# Minibinder design review: Ribonuclease P protein component

The target is the Ribonuclease P protein component from Alphaproteobacteria.

Target sequence: MPARPPRLKQRREFQRVSSRGTRVARPGLVLQVLAGTEAPLRVGFTTTKKIGNAVTRNRARRRLREAARILLGEAAPAGYDLVLIGRDATATRDFRTLLGDLRGALKQAGLLKPAPVPDPVP

Starting binder sequence: MTEEERYRRNMRLLKPMILRLEAEFAEISADDSLSEEEKFLAKLRIKKRYLIGFLAEYPEITGDDYARLWVDYFNPDQAEYPIGDILR

Here is the predicted structure of the unmutated complex.
């Protein structure tokens, strides 16, 4: 299994991604993306207090961490800081559907690229 | 000038920049000739341009100040100081 991406840990790192990055909202999560770092990809995980108690927030974060491991553990491009934000449904949404939410958000942000060339060699 | 007065002054300076940025975002969002990926990248370039321009115009405002002001603008109920009057 590929290693998990490094984590964002500090409040100011989350603030930097929020203020400088761009976001994609899906029913199961919000993805924030800051491009143009010169470092390997890092991922932060958070929720708002609006999504419930500490148990619900911890479950949402665990599910987001697992989704990120699956989708970002191998071919993730360098040069990005990402934040995954839990929403109301994150803790309870069907996990395959949650994966689809993250996959769609990553694709919209250009982070799930095909292999660098199958060249359009017809 | 107190820390609160400086914070509130800086927020007053940031607000018109954010309004211009949001107008450009709306133009990108409405452009049906762009894919969703192209819209995402265009918005990222716009945010970077506004960040650079604002910090160059107001050199006393640090990048960390900018990040804090930005987050508070969009989360005014959690802002460091009251800003409801400024954002109205």
């Amino acid at each position: 299994m590929p290693a998990r991406p490094p984590r964002l840990k500090q409040r100011r790192e989350f603030q930097r991604v929020s203020s400088r990055g761009t976001r994609v909202a899906r029913p199961g999560l919000v993805l924030q993306v800051l491009a143009g770092t010169e470092a390997p990809l890092r991922v932060g995980f958070t929720t708002t207090k609006k999504i419930g108690n500490a148990v619900t927030r911890n479950r949402a974060r665990r599910r987001l961490r697992e989704a990120a491991r699956i989708l970002l553990g191998e071919a993730a491009p360098a040069g990005y800081d990402l934040v995954l934000i839990g929403r109301d449904a994150t803790a309870t949404r069907d996990f395959r559907t949650l994966l689809g939410d993250l996959r769609g958000a990553l694709k919209q942000a250009g982070l799930l690229k095909p292999a660098p060339v199958p060249d359009p060699v017809p | 000038m107190t820390e609160e007065e400086r914070y509130r002054r800086n927020m007053r300076l940031l607000k018109p920049m954010i309004l211009r940025l949001e107008a450009e975002f709306a133009e990108i969002s409405a452009d049906d000739s762009l894919s969703e990926e192209e819209k995402f990248l265009a918005k990222l370039r716009i945010k970077k341009r506004y960040l650079i321009g604002f910090l160059a115009e107001y050199p006393e405002i640090t990048g960390d100040d900018y990040a804090r002001l930005w987050v508070d603008y969009f989360n005014p109920d959690q802002a460091e100081y009251p800003i409801g009057d400024i954002l109205r």

All structures and binding outcomes here are computed predictions, not measurements.

## The contacts at target R20 and Q108

The mutant I46A+G63E is expected to be a much stronger binder than the starting design, and it becomes the current lead. In binder helix 3, G63 only grazes target R20, whereas glutamate offers that arginine a negative charge and forms a salt bridge. Position 46, in helix 2, has no lasting target contact before or after. Elsewhere, binder Y66 gains a hydrogen bond to the backbone of target S19, and binder D64 loses its salt bridge to target R12. The new charge pair plausibly explains the gain, though neither swap is tested alone.

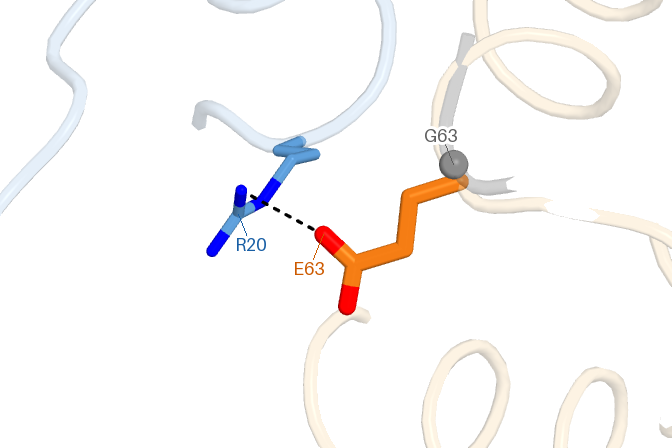
G63E beside target R20, with the old side chain in gray, the new one in orange and target residues in blue. The close-ups each come from a single predicted structure, whose polar contacts are dashed; the description keeps to bonds found in a majority of the models.

Adding E37D+Y66F is expected to reduce affinity sharply. In the current lead, E37 of helix 2 rests against target Q108, and Y66 of helix 3 lies on target S19 while bonding to its backbone. The mutant has no reliably placed complex, so its contacts cannot be read. Either the shorter acid or the missing tyrosine hydroxyl could be responsible, and both swaps are dropped.

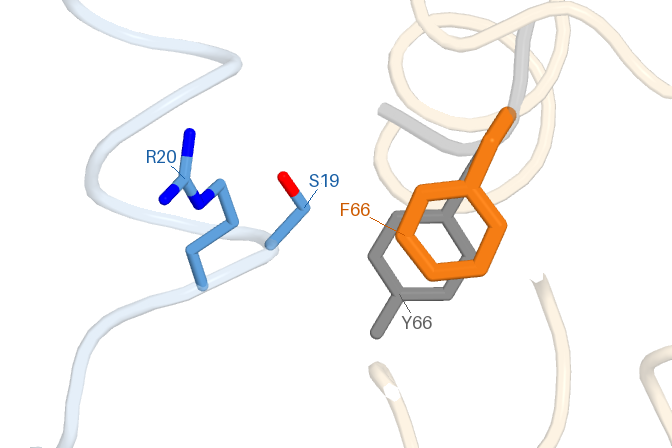
Y66F laid onto the earlier design's pose, near target S19 and R20.

E37D+D64Q is also expected to be a far weaker binder than the current lead. Its position on the target is again uncertain. Binder D64, in helix 3, has no persistent contact to lose, which casts some suspicion on shortening E37 beside target Q108. Removing the charge at position 64 could matter too, however, and the effects cannot be separated.

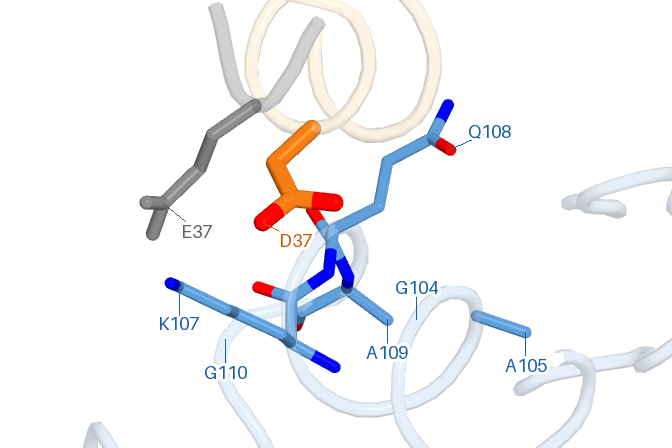
E37D overlaid on the earlier design's pose, with target residues including K107, Q108 and A109.

With E37K+Y66F, expected affinity falls steeply, and the current lead stands. These swaps reverse the charge next to target Q108 and remove the hydroxyl that probably bonds to the backbone of target S19. No dependable binding arrangement emerges. Y66F has now appeared in two unfavorable mutants, but each time alongside a swap at position 37.

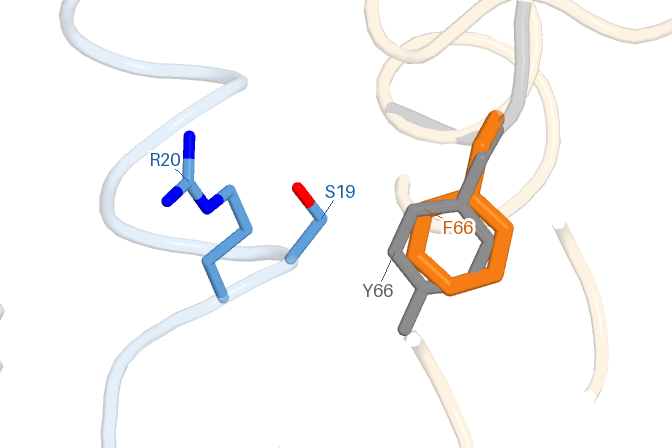
Y66F with target S19 and R20.

E37H alone is expected to enhance affinity, and it joins I46A+G63E in the current lead. Where glutamate simply leans on target Q108, histidine makes a hydrogen bond to that residue's backbone. Its ring can donate a hydrogen bond to a carbonyl, which a charged carboxylate cannot, and this may be why it suits the site.

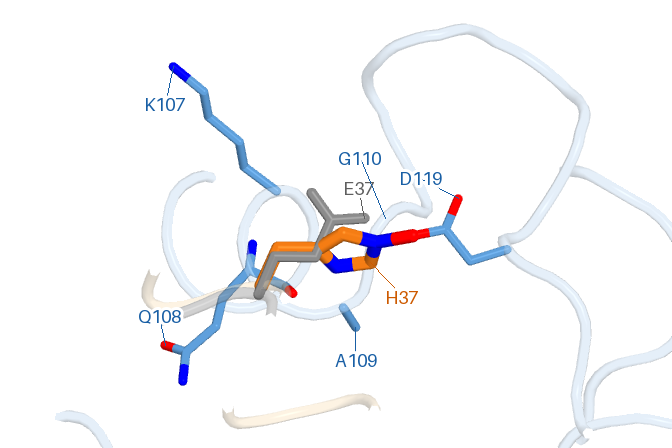
E37H among target K107, Q108, A109 and G110.

## The target's strands and the helix around S19

F40M is expected to make a weaker binder and is not kept. From binder helix 2, the phenylalanine covers target T22, V24 and V33 in the strands, along with target A109. Methionine still reaches T22 and A109 but lets go of the valines, suggesting that a broad ring fills this largely nonpolar patch better than a flexible chain. Binder K47 also trades its packing from target G21 to S19, and binder Y66 loses its hydrogen bond.

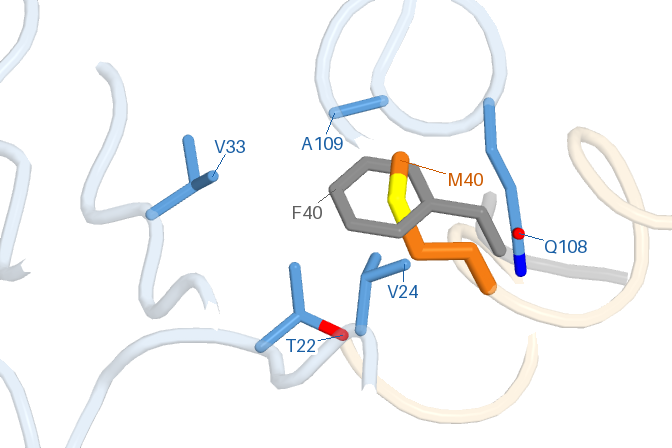
F40M against target T22, V24, V33, Q108 and A109.

The helix 3 pair A67Q+W70Q is expected to reduce affinity greatly. In the current lead, A67 sits against target Q15, while W70 lies on target S19 and hydrogen-bonds to the backbone of target S18. The mutant cannot be placed with confidence. Glutamine might crowd the space that alanine occupies, fail to replace the tryptophan's flat surface, or both.

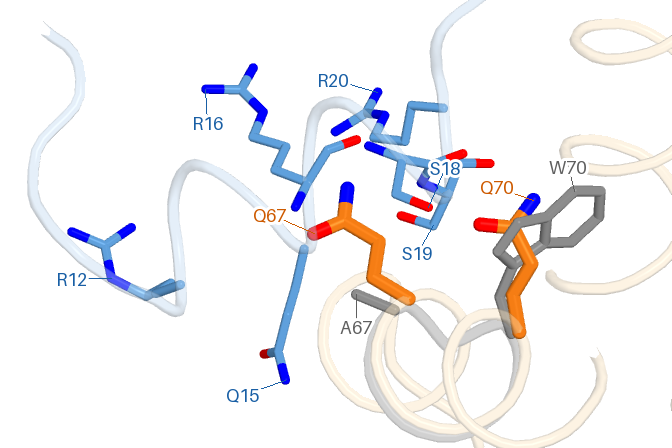
A67Q+W70Q laid onto the earlier design's pose, with target residues including Q15, S18 and S19.

A much weaker binder is likewise expected from Y66R. The binder's tyrosine provides both packing and a backbone hydrogen bond at target S19, and with arginine no trustworthy complex is predicted. This single swap shows that the position is sensitive. Losing the ring and its hydroxyl may be costly, and a positive charge near target R20 may add to the cost.

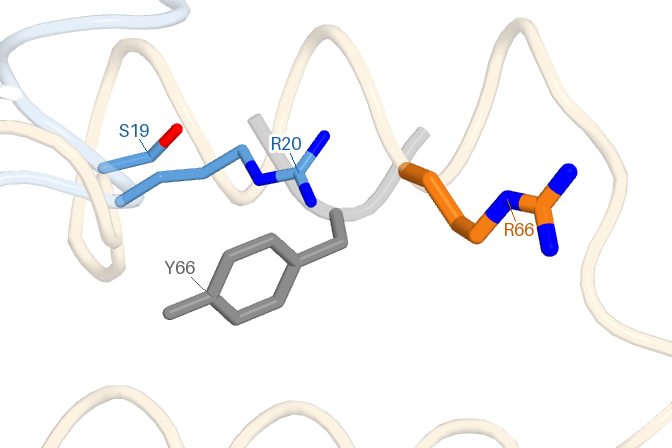
Y66R superimposed on the earlier design's pose, beside target S19 and R20.

## The edges near target K49 and Q15

Q78R, in a binder loop, is expected to leave affinity about the same and is not carried forward. Glutamine and arginine both lie against target K49, although arginine brings a like charge close to the lysine. Long, mobile side chains may be able to accommodate that repulsion.

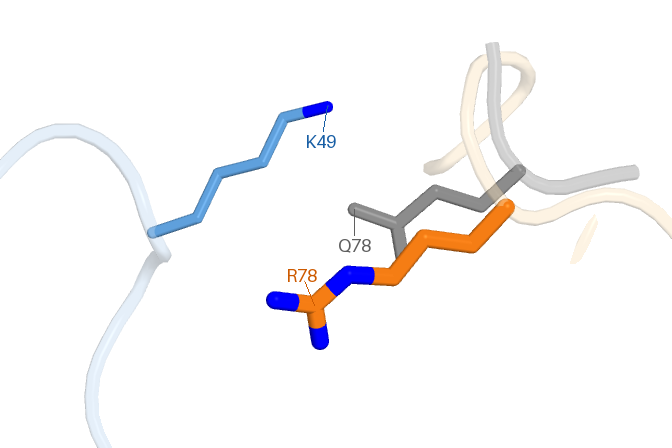
Q78R next to target K49.

For R68N, in binder helix 3, the expectation is a large reduction in affinity. Arginine only brushes target Q15, and asparagine makes similarly faint contact with target R11 and Q15. The contacts do not explain the loss, and the current lead keeps R68.

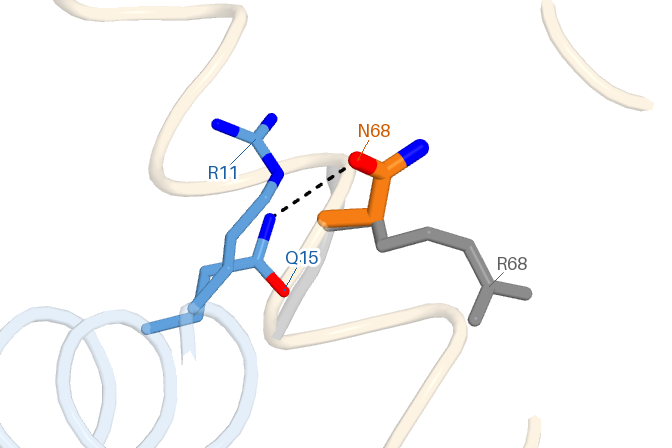
R68N near target R11 and Q15.

## The binder's helices, on and off the contact face

E36H+W70S is expected to be a much weaker binder. E36, in helix 2 of the current lead, touches target Q108, and W70 engages target S18 and S19. The mutant finds no convincing placement. Serine is probably too small to stand in for tryptophan, but the histidine may share the blame.

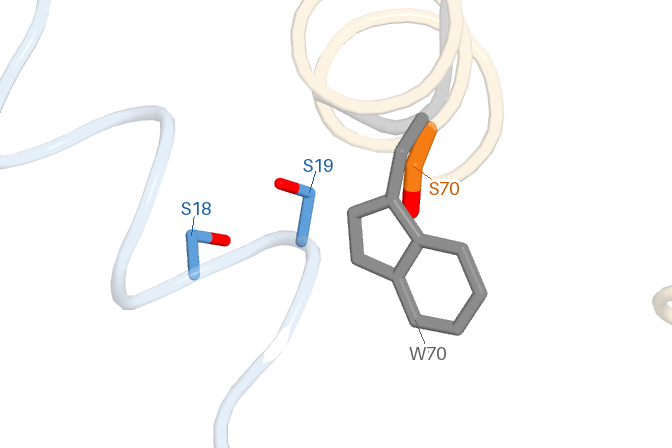
W70S set onto the earlier design's pose, with target S18 and S19.

Together, the helix 2 swaps L44V+L51D are expected to reduce affinity substantially. Valine still meets target T22, and aspartate takes over leucine's contact with target R20 without forming a salt bridge. Binder K47 loses its hydrogen bond to the target S18 backbone and its packing against R20, while binder E36 parts from target Q108. Leucine may suit the arginine's hydrocarbon stem better than a short acid does, although that swap is not isolated.

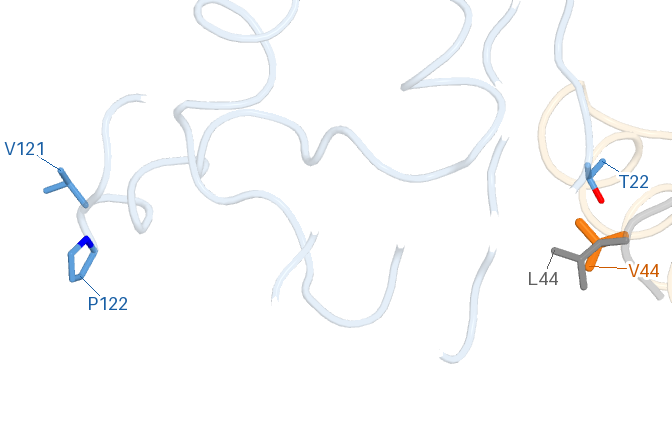
L44V with target T22, V121 and P122.

Essentially no change in affinity is expected from E3A, so the current lead stays. This helix 1 position makes no sustained target contact with either side chain. The salt bridge between binder D64 and target R12 returns without evident benefit, suggesting that it contributes little.

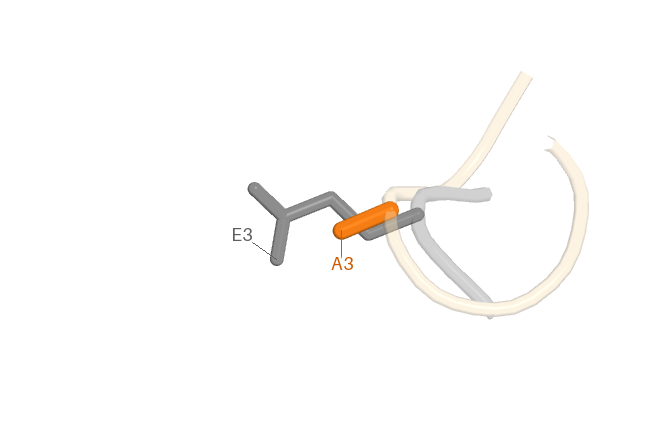
E3A, with no target residue close enough to be drawn.

## Around target Q15, S18 and T22

The mutant V71Q+D77E is expected to bind far more weakly than the current lead. Glutamine in helix 3 rests on target Q15 as valine does, adding no hydrogen bond, and loop position 77 has no stable contact with either acid. Binder L44 also loses touch with target T22. An unpartnered amide at the interface could be a penalty, but the contacts do not clearly account for so large a drop.

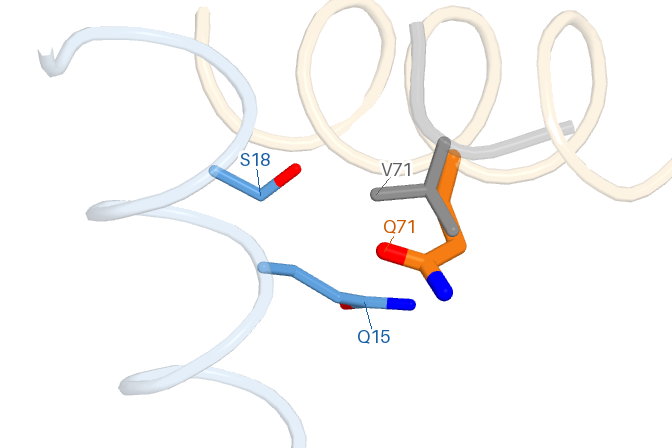
V71Q beside target Q15 and S18.

K43I, in binder helix 2, is expected to reduce affinity severely. Lysine hardly reaches target T22, whereas isoleucine settles against it. At the same time, binder L44 loses its own contact with T22, and binder Y66 loses its bond to the target S19 backbone. The branched side chain may gain its local contact by disturbing the wider fit.

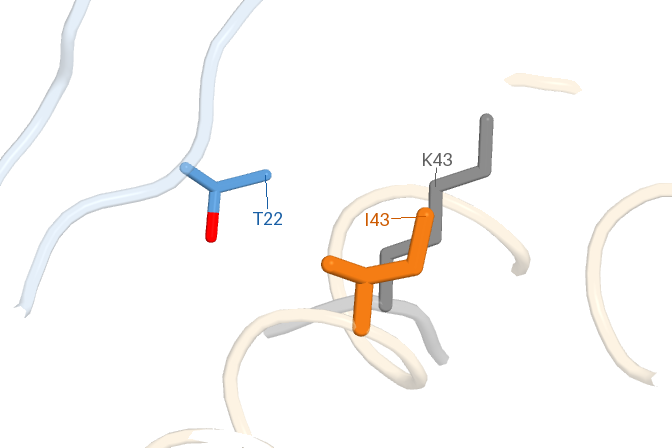
K43I next to target T22.

Y50F+W70Y is expected to give a far weaker binder and is set aside. Position 50, in helix 2, has no regular target contact in either form. Tyrosine at 70 lies against target S18 and S19 but lacks tryptophan's backbone hydrogen bond. The binder shifts: its L44 leaves target T22, its K47 meets target S19, and its D77 forms a salt bridge with target R23 and touches target V30. An aromatic ring alone may be insufficient at position 70, though Y50F could also contribute.

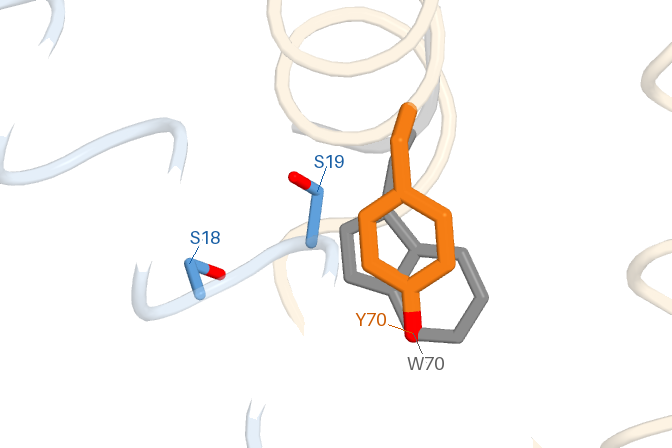
W70Y with target S18 and S19.

L44S+V71N is expected to enhance affinity, and both swaps enter the current lead. In helix 2, serine replaces leucine's packing against target T22 with a hydrogen bond. In helix 3, asparagine keeps valine's contact with target Q15 and adds hydrogen bonds to the Q15 backbone and to target S18. Binder F40 also reaches target Q108. Short polar side chains seem to match these polar partners, while the longer glutamine tried at 71 makes no such bonds. Neither swap can be credited alone.

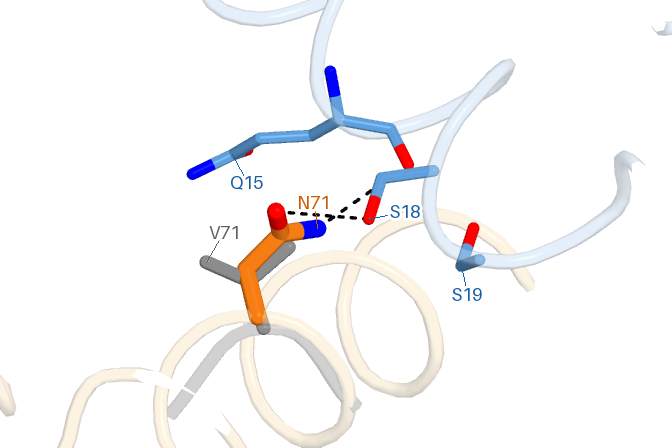
V71N among target Q15, S18 and S19.

## The whole interface

The best design of the series carries E37H+L44S+I46A+G63E+V71N. It is expected to be a much stronger binder than the starting design, and its interface is predicted with confidence.

Final binder sequence: MTEEERYRRNMRLLKPMILRLEAEFAEISADDSLSEHEKFLAKSRAKKRYLIGFLAEYPEITEDDYARLWNDYFNPDQAEYPIGDILR

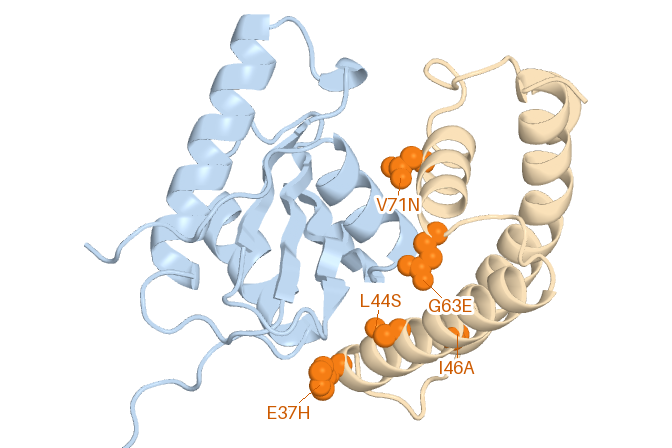
The whole final complex, with the target in pale blue, the binder in pale orange and side chains that differ from the start as orange spheres.

On binder helix 2, the predictions favor an aromatic F40 over the target's T22, V24, V33 and A109 patch, with hydrogen-bonding residues on either side. These are H37 for the target Q108 backbone, a small polar S44 for target T22, and K47 for the backbone of target S18, S19 and G21. Binder E36 adds packing at target Q108, as does nonpolar L51 at target R20.

On helix 3, they favor an acidic E63 opposite target R20, and the rings of Y66 and W70, which combine packing on target S19 with bonds to the target backbone. A small A67 and the short amide of N71 suit the area around target Q15. Support is most direct at binder positions 37, 40 and 66, since the others are changed only in pairs and K47 is never varied.

The predictions argue against methionine at binder position 40, isoleucine at 43, arginine at 66 and asparagine at 68. Less directly, they discourage replacing W70 or putting an acid at 51. Binder K43 and R68 are worth keeping despite their faint contacts, because the swap tried at each is expected to reduce affinity greatly.